User: The target is gamma-glutamylcyclotransferase from Rubrobacteraceae.

Target sequence: MFFYGTLKRGRRNHHYCGGALRVHEATVEGTLYDLPEGYPALVVPGQNILDVGTEDPLRDAETRRDPGQLPAPEPEGPVVFGELYAFDDPEKRLPAIDHLEGFVTGDPASPYRRVLIPARTDHGATVLAWAYVIREARGTHLPGGRWPA

Starting minibinder: SRDEEVAEALRALLAALQARADSRVKGLFQRLVKAYKRAGINSGSIDRQILRLYVSHRKFDRLYRAGENPDEHRSEMIATIRALLDAIAAYSQ

Expert: All structures and binding changes discussed here are computed predictions, not laboratory measurements.

User: What does R52E do in the first round?

Expert: Predicted affinity falls sharply. R52, on binder helix 3, hydrogen bonds to the backbone of target Q47, and the glutamate variant has no reliable pose. Its side chain cannot donate that bond, and its charge may suit a site containing target D51 and E76 poorly. The parent sequence, meaning the best so far, stays unchanged.

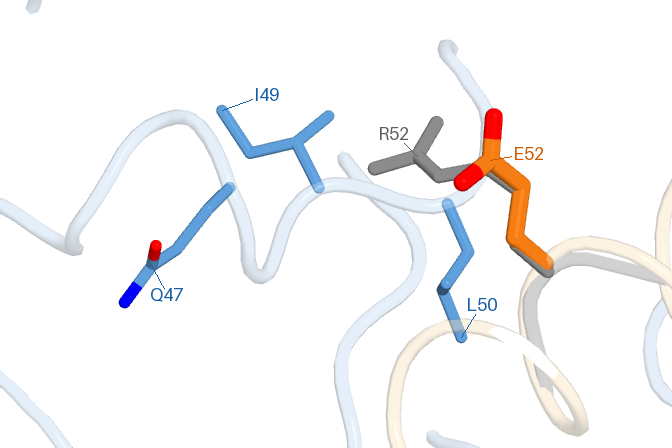
R52E overlaid on the parent pose near target Q47 and L50, with the old side chain gray, the new one orange and target residues blue. Only one of the repeated predictions is pictured each time, with dashes for its possible hydrogen bonds; the description keeps to bonds found in a majority of the models.

User: What about K37N, on helix 2?

Expert: This swap makes predicted affinity fall and is dropped. Binder K37 only grazes target Q69, yet with asparagine the binder cannot be placed confidently. So faint a contact does not explain the loss.

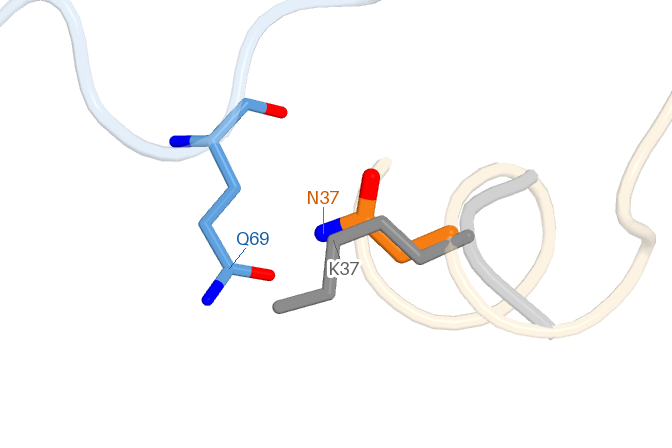
K37N overlaid on the parent pose beside target Q69.

User: How does L51R fare?

Expert: Predicted affinity falls steeply, so leucine stays. L51, on binder helix 3, rests against target L50, L70 and P73, while the variant has no dependable pose. Burying a charge among these nonpolar side chains is probably costly.

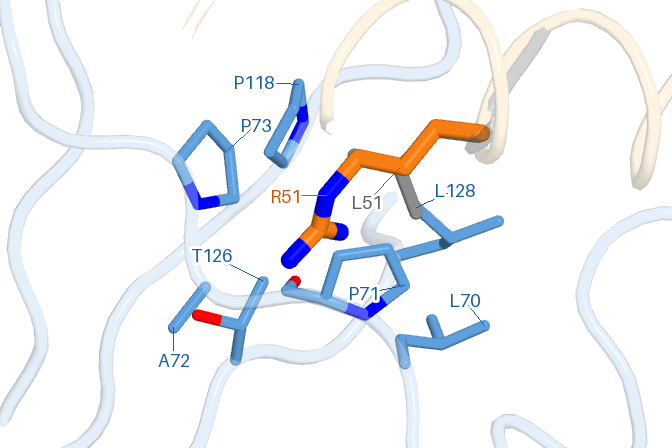
L51R overlaid on the parent pose among target L70, P73, P118 and L128.

User: And reversing a charge with R62E?

Expert: Predicted affinity holds about steady, and the parent sequence stands. On helix 3, binder R62 forms salt bridges with target D56 and E62 but lies against the like-charged target R59. Glutamate touches target R59 and E62 without those bridges. Lost attraction and relieved repulsion may roughly cancel.

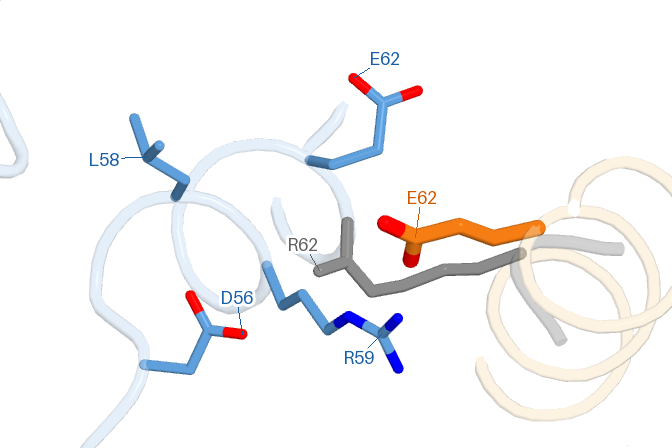
R62E with target D56, R59 and E62.

User: What happens with V55L?

Expert: There is little change in predicted affinity, so valine remains. V55, on binder helix 3, touches target L50, and leucine also reaches target P118. The pose shifts: binder R58 and K59 gain hydrogen bonds to the target backbone, while binder Y36, L51 and Y54 give up contacts. The trade appears even.

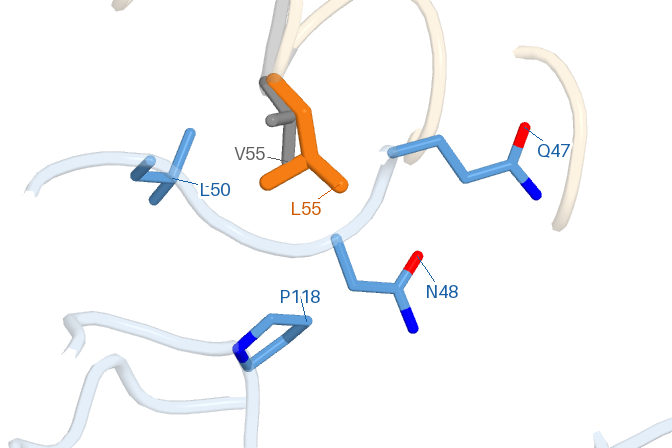
V55L near target L50 and P118, with the old binder overlaid on the new pose.

User: Does Y36F change anything?

Expert: Predicted affinity stays about level, and the swap is not kept. Either ring on binder helix 2 lies against target P71, suggesting that the hydroxyl contributes little.

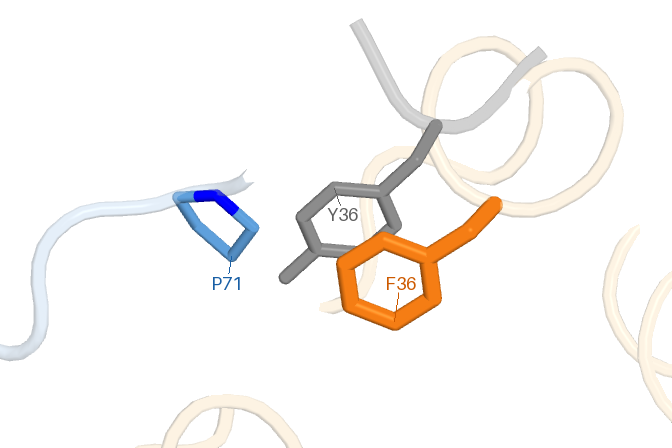
Y36F beside target P71.

User: What does L51A do?

Expert: It brings a large fall in predicted affinity and is discarded. No reliable pose emerges, probably because alanine is too short to fill the space that binder L51 occupies against target L50, L70 and P73. Together with L51R, this suggests a need for nonpolar bulk.

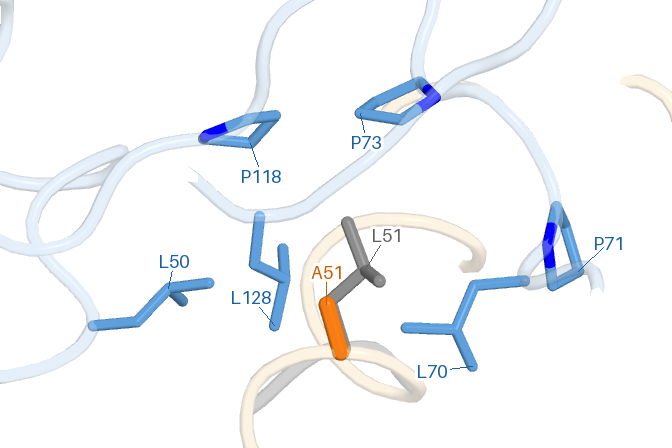
L51A with target L50, L70 and P73.

User: How about D47F?

Expert: Predicted affinity rises sharply, making this the parent sequence. D47, on binder helix 3, holds a charge against target P71 and P73, which offer it no partner. Phenylalanine touches both prolines plus target A72 and T126, and a nonpolar group likely suits this surface better. Nearby, binder L51 trades target P73 for L128, and binder K37 meets target L70.

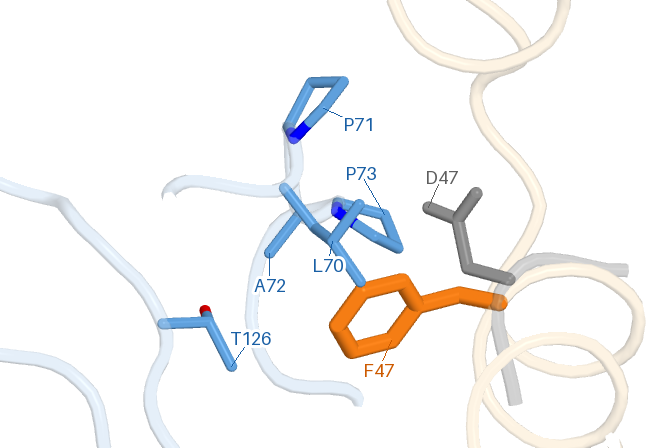
D47F with target P71, A72, P73 and T126.

User: What comes of S43I/Y54L?

Expert: With this pair, predicted affinity rises, and both swaps carry forward. Binder loop residue 43 only brushes target P73, before and after. On helix 3, binder Y54 hydrogen bonds to the backbone of target R65 and touches target R65, P67 and L128, whereas leucine keeps just P67. Binder N42 now reaches target P73, and binder R58 exchanges a salt bridge with target E62 for a hydrogen bond to the backbone of target T63. The neighbors may settle better, but neither swap can be credited alone.

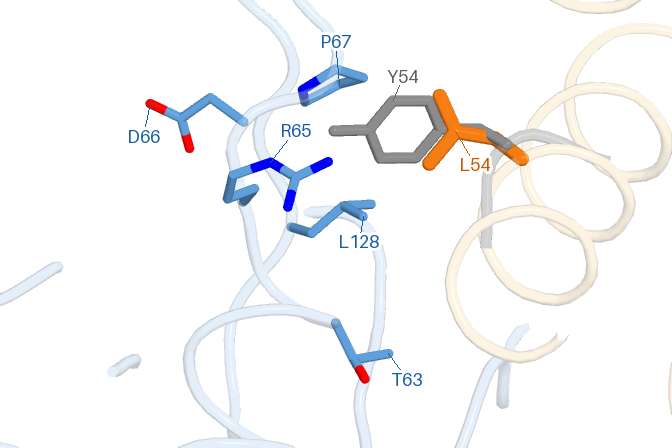
Y54L with target R65, P67 and L128.

User: What does L51A do in this parent sequence?

Expert: Predicted affinity falls again, though less severely, and leucine is retained. Binder L51 now spans target L50, P118 and L128, while alanine reaches only L50. The swaps adopted since the earlier attempt may cushion the lost packing.

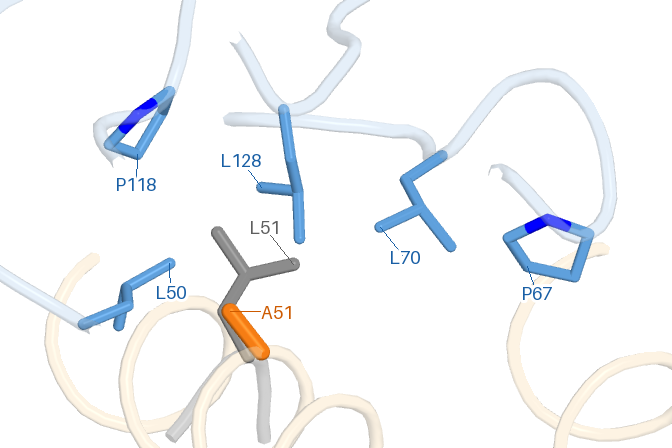
L51A with target L50, P118 and L128.

User: And R52I?

Expert: Predicted affinity is essentially unmoved, so the parent sequence keeps arginine. Isoleucine gives up the hydrogen bond to the backbone of target Q47 and merely skims target Q47 and L50. That bond therefore looks dispensable, which points to negative charge as the likelier problem with R52E.

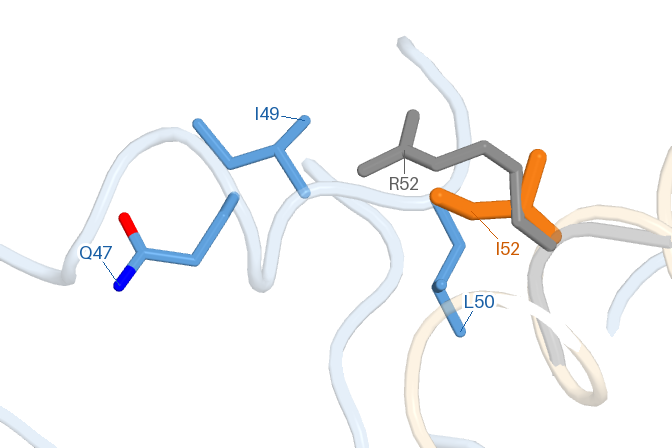
R52I beside target Q47, I49 and L50.

User: How does the round with R58N go?

Expert: Predicted affinity rises, and the swap joins the parent sequence. R58, on binder helix 3, hydrogen bonds to the backbone of target T63, R65 and D66, but sits near the positive charge of target R65. Asparagine keeps the bonds and packing with target T63 and R65, plausibly while relieving repulsion. Binder V33, L54 and K59 also gain contacts with target P67, L128 and T63, respectively.

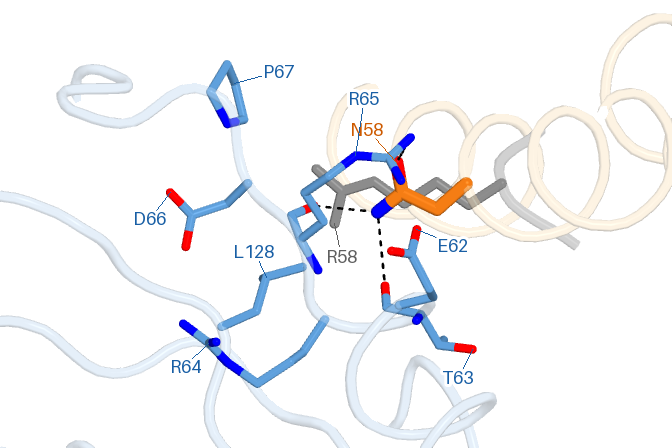
R58N with target T63, R65 and D66.

User: What about Y36T/N58M?

Expert: A steep fall in predicted affinity follows, and neither swap is kept. Binder Y36 hardly reaches target L70, whereas threonine rests on it. Methionine still touches target T63 and R65 but loses asparagine's hydrogen bonds to their backbone. Binder V33, K37 and N42 also lose contacts with the target loop. The missing bonds, the missing ring or both could be responsible.

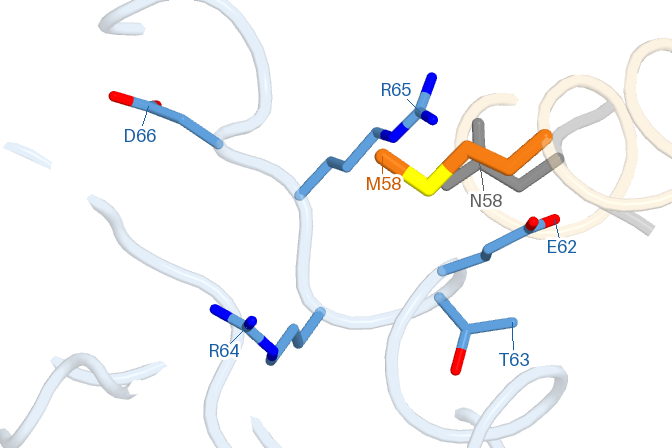
N58M with target T63, R64 and R65.

User: How does R52E fare in the current parent sequence?

Expert: Once more, predicted affinity falls heavily, and arginine stays. Binder R52 still bonds to the backbone of target Q47, and the variant again lacks a trustworthy pose. Gains elsewhere apparently cannot offset an acidic side chain here.

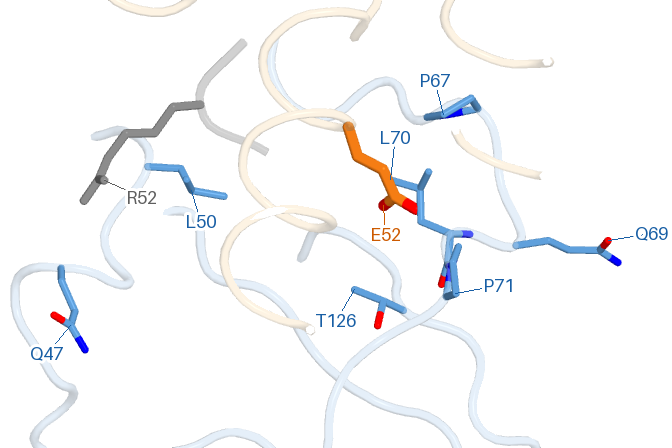
R52E overlaid on the parent pose, with target Q47, L50 and L70.

User: What is the result of K37L/L54R?

Expert: Predicted affinity falls, leaving the parent sequence as it is. Binder K37 hydrogen bonds to the backbone of target P67 and touches target L70; leucine loses the bond and touches L70 and P71. Binder L54 lies against target D66, P67 and L128. Arginine leaves the latter two, forming a salt bridge with target D66 and a hydrogen bond to the backbone of target G68. The new polar contacts seem not to repay the losses, though the swaps' effects cannot be separated.

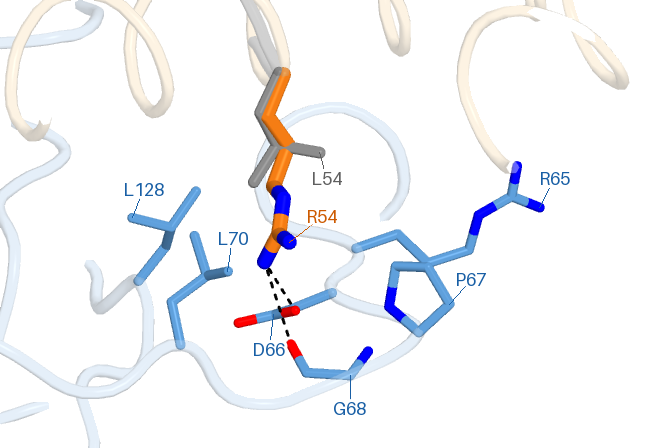
L54R with target D66, P67, G68 and L128.

User: And F47M?

Expert: Here predicted affinity rises, and methionine is adopted. Binder F47 touches target A72, P73 and T126, while methionine lies on target P71 and P73. Binder L51 picks up target T126, and binder K37 moves from target L70 to Q69. A flexible nonpolar chain may fit the prolines better than either a rigid ring or a charged aspartate.

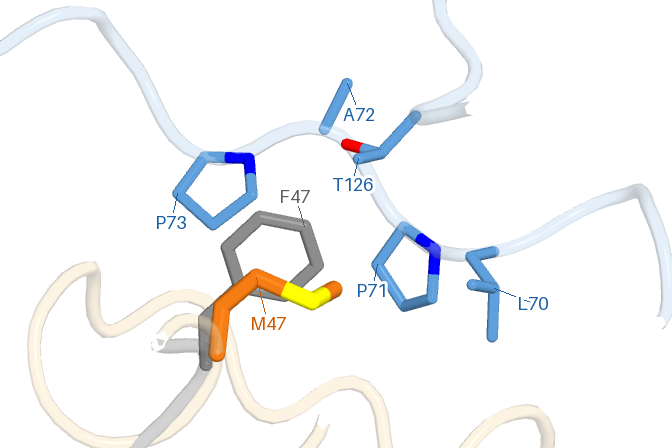
F47M with target P71, A72, P73 and T126.

User: Which design is best overall, and what does this target want?

Expert: The best carries S43I/D47M/Y54L/R58N, with a confidently modelled interface and predicted affinity far above the start.

Final sequence: SRDEEVAEALRALLAALQARADSRVKGLFQRLVKAYKRAGINIGSIMRQILRLLVSHNKFDRLYRAGENPDEHRSEMIATIRALLDAIAAYSQ

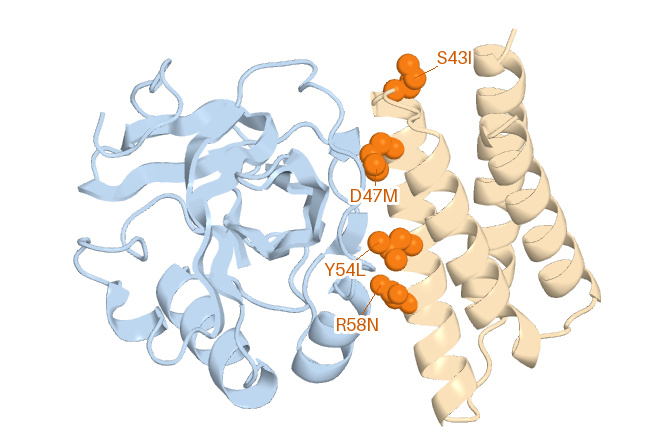
The final complex, with the target pale blue, the binder pale orange and side chains that differ from the start as orange spheres.

The predictions favor a nonpolar face on binder helix 3. At position 47, methionine does best against target P71 and P73, followed by phenylalanine, with aspartate far behind. Position 51 favors leucine, covering target L50, P118, T126 and L128. Leucine at 54, favored together with S43I, meets target P67 and L128, and either valine or leucine at 55 serves against target L50.

Beside that face, the predictions favor neutral asparagine at binder position 58, bonding to the backbone of target T63 and R65. On binder helix 2, they support keeping lysine at 37 and accept tyrosine or phenylalanine at 36. Binder position 62 tolerates charge reversal, and 52 tolerates isoleucine.

They disfavor shrinking or charging binder L51, glutamate at 52, asparagine at 37, and the pairs Y36T/N58M and K37L/L54R.